Client: The site I want to cover offers small alanines, exposed leucine and aromatic side chains, and a few charges, spread over helices and loops. How does a binder bury such a shallow, greasy surface while satisfying its polar groups? The target is a bacterial DUF2132 domain-containing protein.

Target sequence: MTAAQPKNPLHGLTLERIVTDLVACFGWAGLGRRIDIRCFNHEPSIASSLKFLRRTPWAREQVEALYLDTLRAAARPGAATDPDTPRSTPNT

Starting nanobody: QVQLQESGGGTVQPGGSLKLSCSAAPERTGSIVIMGWFRQAPGQEREFVAGIMWNSGYAYYADSVKGRFTISRDNAMNAVYLQMNSVKAEDTAVYYCAADFVEGVGGIRERRDYWGQGTQVTVSS

Folding the sequences together gives this model.
């Protein structure tokens, strides 16, 4: 896949796939904390998210940036710092 | 514990090719979400080489290897590969396989990263 699109590294990847992959990585709660928009935090779904992101360039840019950052930082020591994931903390 | 098994390292001449492999052992619970390769040369920080989103297969590369290296995966084997072509002296490093897993237990979602032990790649004439 030697695409001739150096300015958009996500060329050929649908927004639906991007959001689906991010939800797989972080869950809706984790995604919503990383990008604080209503469609991720209030009754989130793929369909409602795609509707919003397709019409909202600033939000789409944040989602795409997160996707690349996630991929490049896949093995960062802090990958388990998802706020929804309890860290070996005993709860009462 | 970490269950990534790397292979394929060795010595290769400049301009040559080498293929690295890494598999996640079947006993790992949870779902792979990302796998990738990092490298570290003596006296340098560990750097990203290539990564792949597991479900989509989307691959991303560091600028220094773009066009020369190709990452691929085999979902059935839980394996990732790094095809290294047109290698240069600067590619000499220990190459580490890395994987992110997500486990969901009782509504608790946990994302953990794991590393292989590393495999030496030496580019020498």
């Amino acid at each position: 896949m030697t695409a001739a699109q150096p300015k958009n590294p996500l060329h050929g990847l649908t927004l639906e796939r991007i959001v689906t992959d991010l939800v797989a990585c972080f869950g809706w709660a984790g995604l919503g904390r990383r990008i604080d928009i209503r469609c991720f935090n209030h009754e989130p779904s793929i369909a409602s998210s795609l509707k919003f992101l397709r019409r909202t360039p600033w939000a789409r840019e944040q989602v795409e940036a997160l996707y690349l950052d996630t991929l490049r930082a896949a093995a960062r020591p802090g990958a388990a710092t998802d706020p929804d994931t309890p860290r070996s903390t005993p709860n009462t | 514990q970490v269950q990534l098994q790397e292979s394929g390292g060795g010595t290769v001449q400049p301009g040559g090719s080498l293929k690295l492999s890494c598999s996640a052992a079947p006993e790992r619970t949870g779902s792979i979400v990302i796998m990738g390769w990092f490298r570290q040369a003596p006296g340098q920080e560990r750097e990203f080489v290539a990564g792949i989103m597991w479900n989509s297969g989307y691959a991303y590369y560091a600028d220094s290897v773009k066009g020369r290296f190709t990452i691929s995966r085999d979902n059935a084997m839980n394996a990732v590969y790094l095809q290294m072509n047109s290698v240069k002296a600067e590619d000499t490093a220990v190459y580490y396989c890395a994987a992110d897993f997500v486990e969901g237990v009782g509504g608790i979602r946990e994302r953990r990263d794991y590393w292989g032990q590393g495999t030496q790649v030496t580019v020498s004439s």

Consultant: We can take that mutation by mutation, bearing in mind that every structure and outcome here is computed and none is measured. Numbering runs sequentially along each chain, without an antibody scheme. Each trial is compared with the parent sequence, meaning the best design so far.

Client: The first trial makes I52L and S56D in CDR2. How does binding change?

Consultant: Predicted binding erodes sharply, and the variant has no reliable placement on the target. In the parent, Ile52 only grazes the target's Leu71, but Ser56 lies against its Arg17 and hydrogen-bonds to its Asp21 and Tyr67. An aspartate there may repel Asp21, though the two mutations can't be separated.

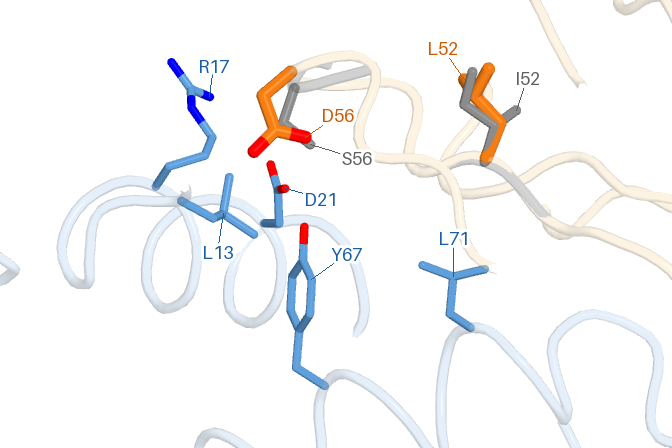
S56D and I52L laid onto the parent's pose near target Arg17, Asp21 and Leu71, with old side chains gray, new ones orange and target residues blue. Each close-up shows one of several predicted models, with close polar atoms joined by dashes; the text follows the consensus of the predictions, so the two can differ.

Client: Assume I34T and I52A are introduced. Is binding predicted to drop?

Consultant: Yes, it is predicted to drop, and the pose becomes uncertain. The binder's Ile34, in CDR1, rests on the target's Thr70 and Ala74. Both mutations remove nonpolar bulk, which plausibly leaves that helix less well covered.

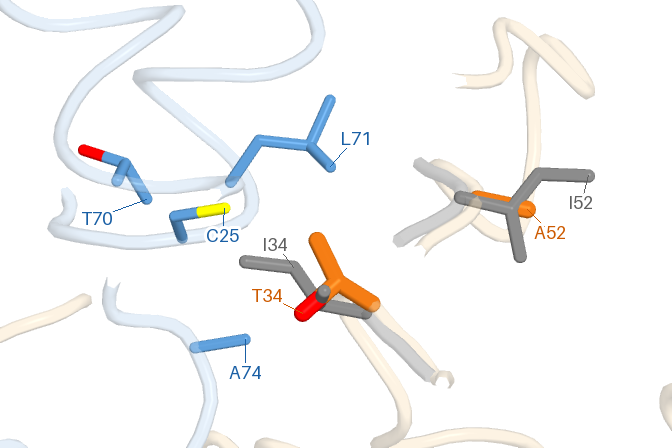
I34T and I52A laid onto the parent's pose, near target Thr70, Leu71 and Ala74.

Client: Is the binder improved by R111L, in CDR3?

Consultant: It appears so, by prediction. The arginine only brushes the target, whereas leucine settles against its Cys25 and Phe26, a nonpolar patch that probably suits it better. The pose also shifts: the binder's Asp113 gains a salt bridge with target Arg87, while its Ser56 loses the bond to target Tyr67 and adds a backbone bond to Asp21. R111L is carried forward.

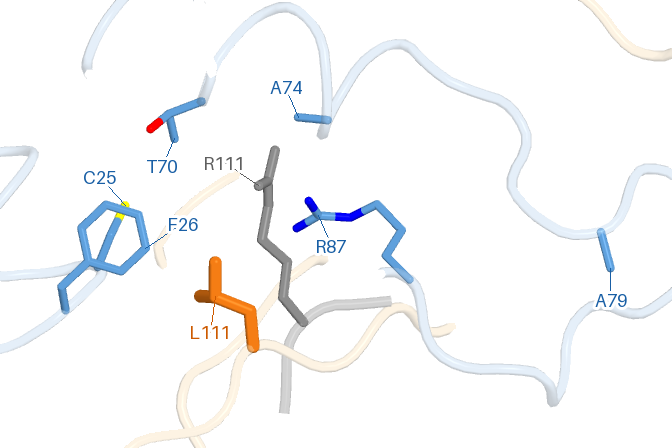
R111L with target residues including Cys25, Phe26 and Arg87.

Client: What do I34L, N55I, V102L and L111E do together?

Consultant: They greatly weaken predicted binding, leaving no dependable pose. In the parent, Ile34 touches target Ala74, Asn55 skims Asp21 and Ala24, and Val102 and Leu111 both meet Cys25. Putting glutamate on that nonpolar patch is a likely cost, but any of the four could contribute.

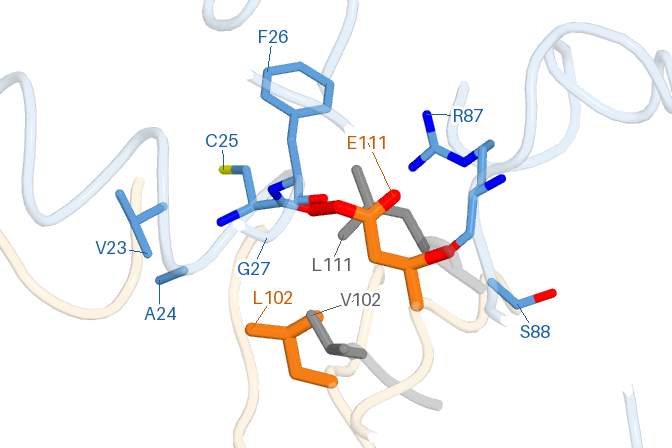
L111E and V102L around target Ala24, Cys25 and Phe26.

Client: Suppose we introduce Y60I and D100E. Does binding fall?

Consultant: Yes, it is predicted to fall steeply, and the complex can't be placed with confidence. The binder's Tyr60 covers target Leu71, and its Asp100 forms a salt bridge with target Arg87. Isoleucine gives up the flat ring and glutamate moves the charge outward, so either might spoil the fit.

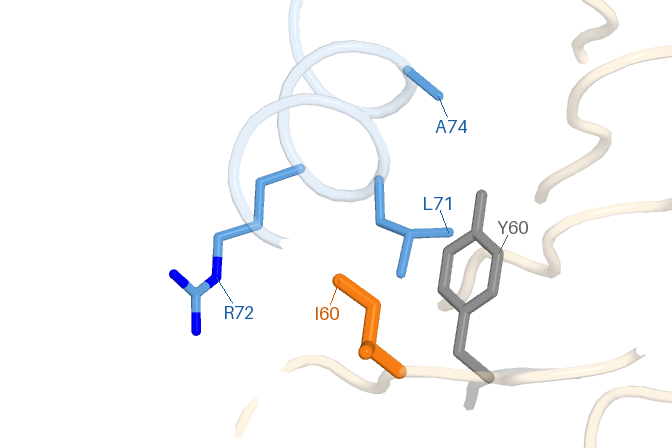
Y60I beside target Leu71, Arg72 and Ala74.

Client: Do Y58F, E110M, L111D and R112L improve the binder?

Consultant: It appears not; predicted binding is far worse, with no trustworthy pose. The binder's Tyr58 leans on target Leu13 and hydrogen-bonds to the backbone of Pro9, a bond phenylalanine cannot make. Aspartate also replaces the leucine covering target Cys25 and Phe26. The binder's Glu110 and Arg112 have no steady contacts to lose, so I suspect the other two mutations.

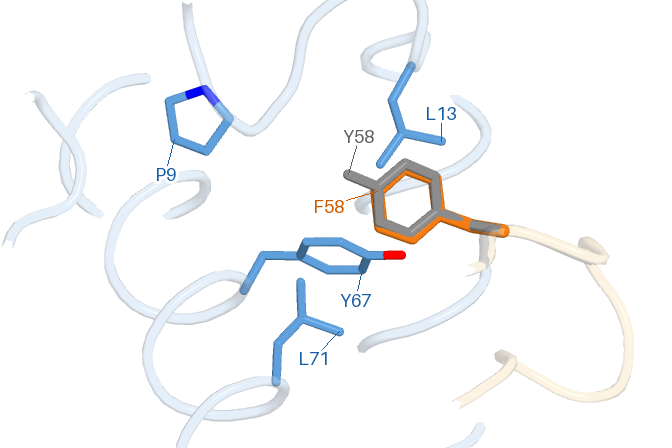
Y58F laid onto the parent's pose, among target Pro9, Leu13, Tyr67 and Leu71.

Client: How does the charge reversal D113K, in CDR3, change binding?

Consultant: It boosts predicted binding. The binder gives up Asp113's salt bridge with target Arg87, and Lys113 instead hydrogen-bonds to the backbone of target Ala74. Carbonyls near the end of a helix are good partners for a positive side chain, which may explain the gain. Elsewhere, the binder's Tyr58 regains contact with target Leu10, and its Leu111 leaves Phe26. D113K joins the parent sequence.

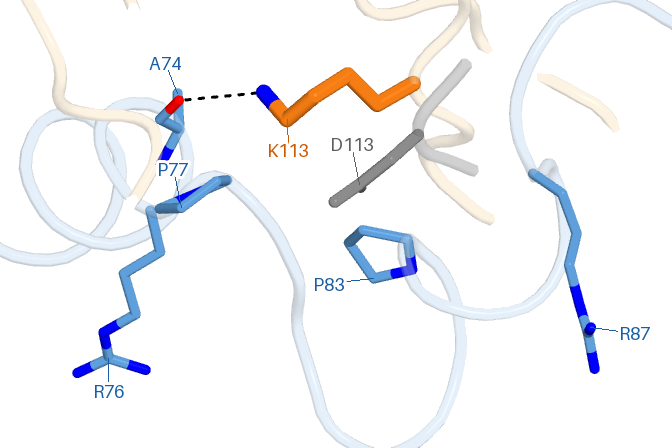
D113K with target Ala74, Arg76, Pro77 and Arg87.

Client: Assume R112Y is introduced next door. Is a drop expected?

Consultant: Yes, a large one is predicted. The binder's Arg112 has no steady partner, while tyrosine lies against target Ala74 and Pro77. But the pose shifts, separating binder Ile34 from Ala74, binder Phe38 from Arg76 and binder Arg109 from Phe26. The new ring seems to win its contacts at the expense of established ones.

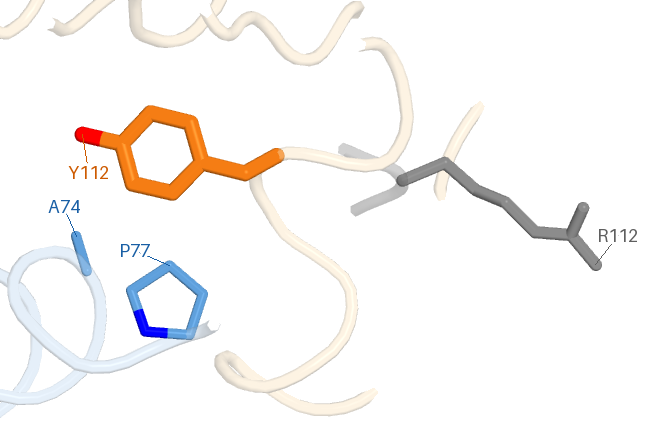
R112Y by target Ala74 and Pro77, with the old binder laid onto the new pose.

Client: Is the design improved by V33W, in CDR1?

Consultant: It appears not; modelled binding worsens greatly. The binder's Val33 sits on target Ala24 and Cys25, whereas tryptophan spans Asp21, Cys25, Tyr67 and Thr70. The pose moves, and binder Tyr58 loses target Leu10. I infer that the ring is too bulky to sit between these helices without displacing the binder.

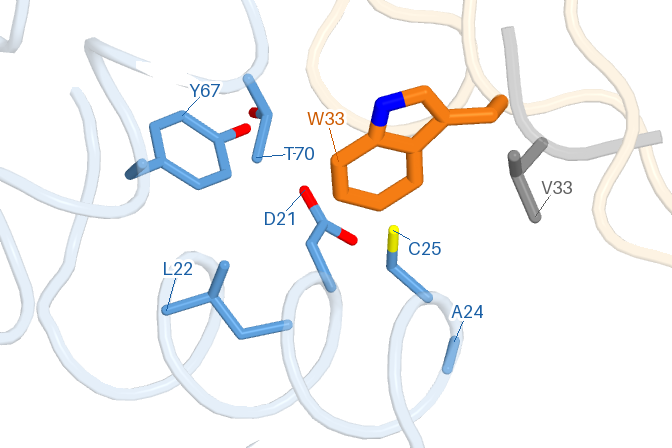
V33W among target Asp21, Ala24, Cys25, Tyr67 and Thr70.

Client: What does E110V in CDR3 do?

Consultant: It leaves predicted binding about as it is. The glutamate has no lasting contact, and valine merely skims target Thr81, Asp82 and Pro83. In a shifted pose, binder Leu111 trades Cys25 for Pro83 and a few other contacts lapse, with no net benefit. The parent sequence stays.

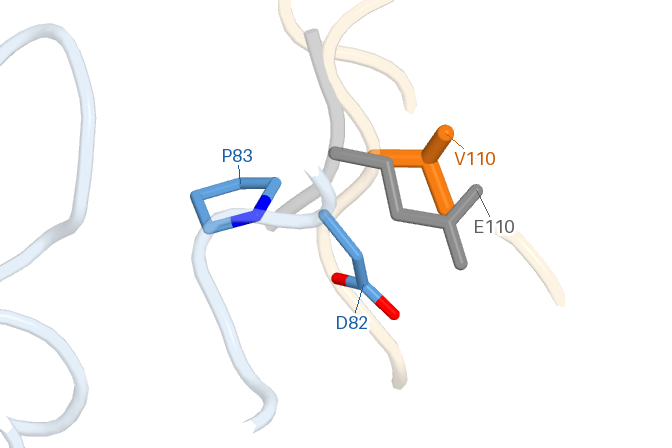
E110V near target Asp82 and Pro83.

Client: With I34Y and R109H, is binding predicted to drop?

Consultant: No, it is predicted to rise. The binder's Tyr34 keeps isoleucine's contact with target Ala74, offering it a broader face. In CDR3, Arg109 lies along target Phe26 and Gly27 and bonds to the backbone of Ala24. His109 keeps these contacts and adds backbone bonds to Cys25 and Gly27. This trial can't divide the credit, and both mutations are kept.

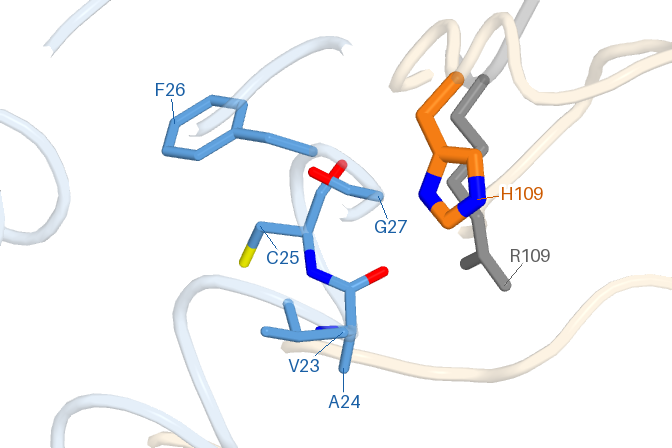
R109H against the target stretch from Val23 to Gly27.

Client: Is the binder improved by V33A, N55A, Y60H and I108V?

Consultant: It appears so in the prediction, although the contacts don't explain why. On the binder, Ala33 only grazes target Cys25, where valine sat more firmly, and Ala55 skims the same helix as asparagine. His60 still covers target Leu71 but loses tyrosine's bond to its backbone. Binder position 108 has no steady contact either way. All four side chains get smaller, which might ease the fit, and all enter the parent sequence.

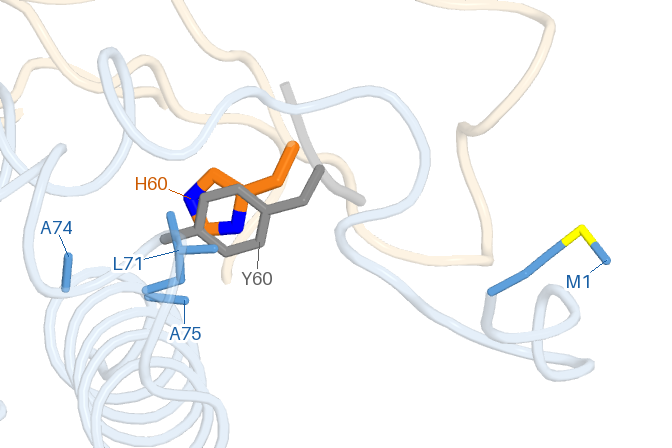
Y60H beside target Leu71, Ala74 and Ala75.

Client: How does S56R alone change binding?

Consultant: It severely erodes predicted binding, and no convincing pose remains. The binder's Ser56 nestles against target Arg17, bonding through its backbone to Arg17 and Asp21 and through its hydroxyl to Asp21. Arginine could in principle pair with Asp21, but it is probably too long for this spot and brings like charge close to Arg17.

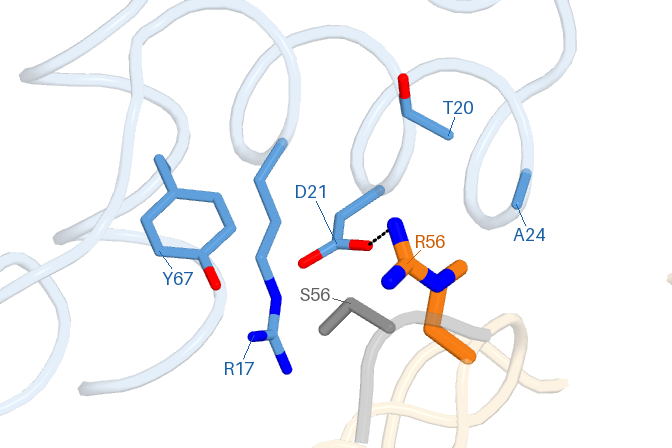
S56R near target Arg17, Thr20 and Asp21.

Client: Assume M53F, H60Y, D100V and E110V are introduced. Does binding drop?

Consultant: Yes, it is predicted to drop heavily, with the pose left in doubt. The binder's Met53, in CDR2, fits against target Asp21, Tyr67 and Leu71, and a rigid phenylalanine may not follow that contour. Its His60 touches Leu71, Asp100 hardly reaches Ala74, and Glu110 has no steady partner. Earlier designs tolerate Tyr60 and Val110, which makes M53F a suspect, though it isn't isolated.

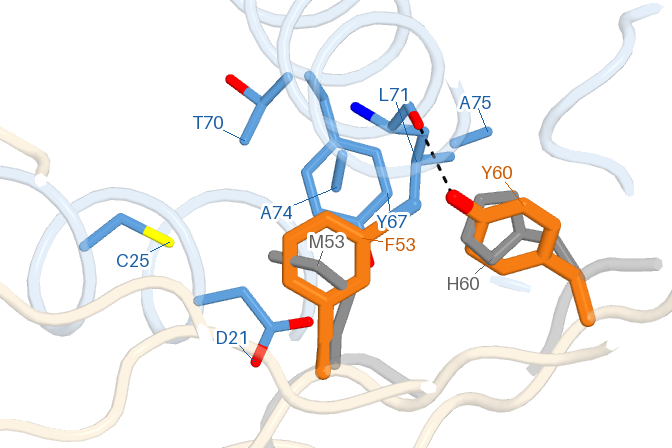
M53F and H60Y near target Asp21, Tyr67 and Leu71.

Client: Does the reversion H109R improve the binder?

Consultant: It appears not; predicted binding hardly changes. The binder's His109 lies along target Cys25, Phe26 and Gly27 and bonds to the Gly27 backbone, while arginine only brushes the last two. Those closer contacts seem to add little here, hinting that I34Y matters more in the earlier pair. The parent keeps histidine.

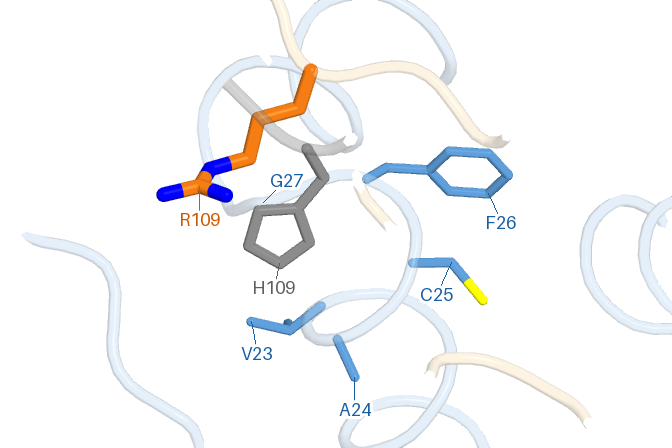
H109R by target Cys25, Phe26 and Gly27.

Client: What does G107N, also in CDR3, do to binding?

Consultant: Predicted binding stays about level. The glycine just reaches target Ala29, and asparagine adds only a glancing touch on target Arg33. This position seems peripheral, and the mutation isn't kept.

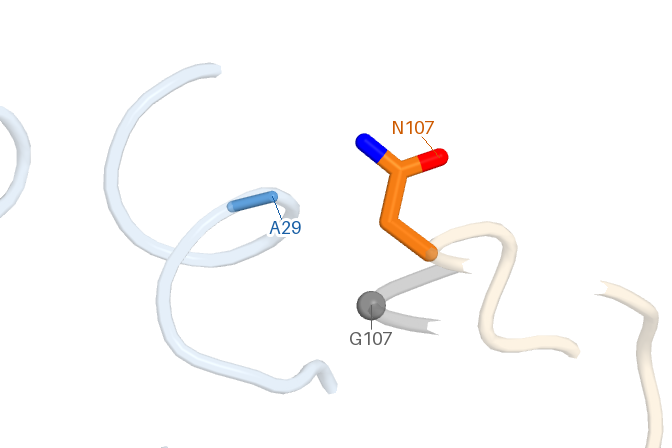
G107N near target Ala29, with the old binder laid onto the new pose.

Client: Suppose A55E, S56P, Y58H and D100L go in. Is binding expected to fall?

Consultant: Yes, a steep fall is predicted, with no credible pose. Binder Ala55 and Asp100 touch the target only lightly, but glutamate at 55 would sit near target Asp21. Proline removes Ser56's hydroxyl and backbone NH. Histidine may be too short to match Tyr58, which bonds to the target's Pro9 backbone and covers its Leu13, Tyr67 and Leu71. The blame can't be apportioned.

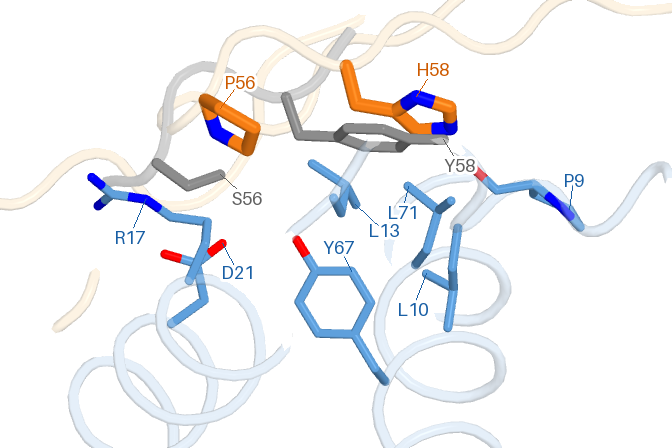
Y58H and S56P near target Pro9, Leu13, Arg17 and Asp21.

Client: Is the binder improved by A55V and S56Y?

Consultant: It appears not; predicted binding is much worse, and the placement is unreliable. Both mutations add bulk where the binder's Ala55 skims target Thr20, Asp21 and Ala24, and its Ser56 bonds to Arg17 and Asp21. Crowding of this tight CDR2 turn is a plausible cause.

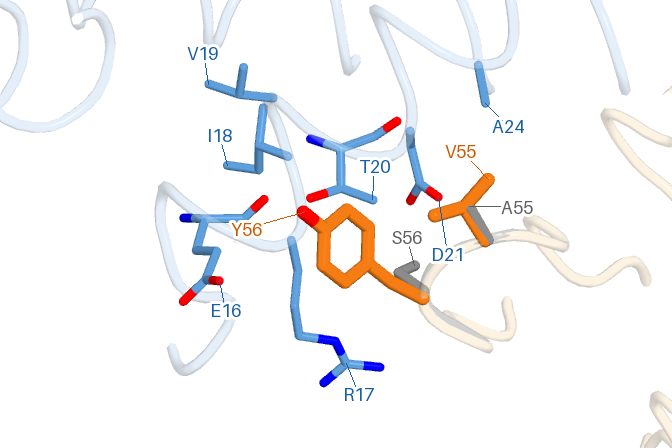
S56Y and A55V laid onto the parent's pose, along target Arg17, Thr20, Asp21 and Ala24.

Client: And how does Y34T change binding?

Consultant: It cuts predicted binding substantially. The binder's Tyr34 covers target Ala74, whereas threonine touches Leu71 instead and the pose shifts. Binder Phe38 loses target Pro77, and binder Ser56 loses its backbone bonds to Arg17 and Asp21. A large side chain at 34 seems to help hold the whole interface in register.

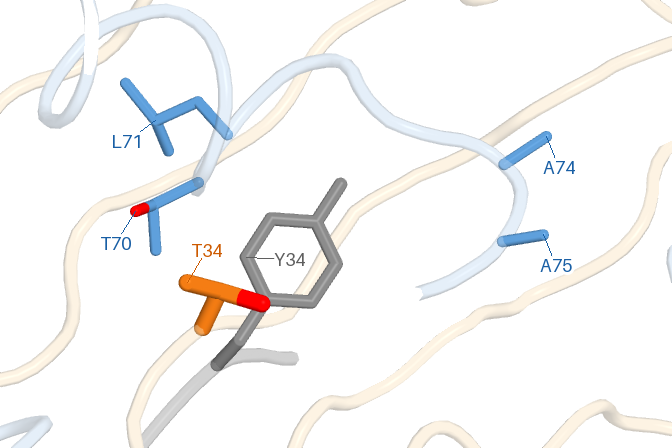
Y34T with target Thr70, Leu71, Ala74 and Ala75.

Client: Which design comes out best overall?

Consultant: The one carrying V33A, I34Y, N55A, Y60H, I108V, R109H, R111L and D113K. It is predicted to bind far better than the start, and its modelled interface is confident.

Final sequence: QVQLQESGGGTVQPGGSLKLSCSAAPERTGSIAYMGWFRQAPGQEREFVAGIMWASGYAHYADSVKGRFTISRDNAMNAVYLQMNSVKAEDTAVYYCAADFVEGVGGVHELRKYWGQGTQVTVSS

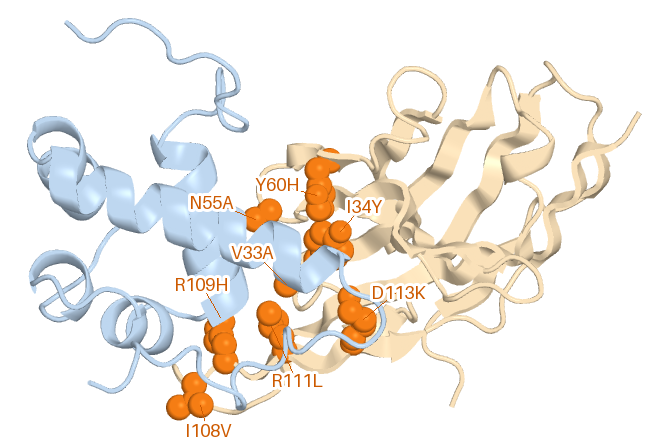
The whole final complex, with the target pale blue, the binder pale orange and side chains that differ from the start as orange spheres.

Client: So what does this target want from a binder?

Consultant: In CDR2, the predictions favor a small hydrogen-bonding serine at 56, facing target Arg17 and Asp21. Around it they retain Met53 and Tyr58 over target Tyr67 and Leu71, with Tyr58 also bonding to the Pro9 backbone, and a ring at 60 on Leu71. The evidence for those three comes only from combined mutations.

They favor a broad side chain such as tyrosine at binder position 34, over target Ala74, while framework Phe38, Arg46, Phe48 and Trp115 cover the target from Ala75 to Pro77. In CDR3, they prefer nonpolar leucine at 111 against target Cys25 and lysine at 113 for the Ala74 backbone. Binder Arg112 ends up paired with target Asp84, and positions 107, 109 and 110 tolerate the swaps tried.

They argue against tryptophan at binder position 33, threonine at 34, tyrosine at 112 and replacing Ser56, and more tentatively against acids at 111. Added contacts count for little in these predictions when they displace the ones already holding the binder in place.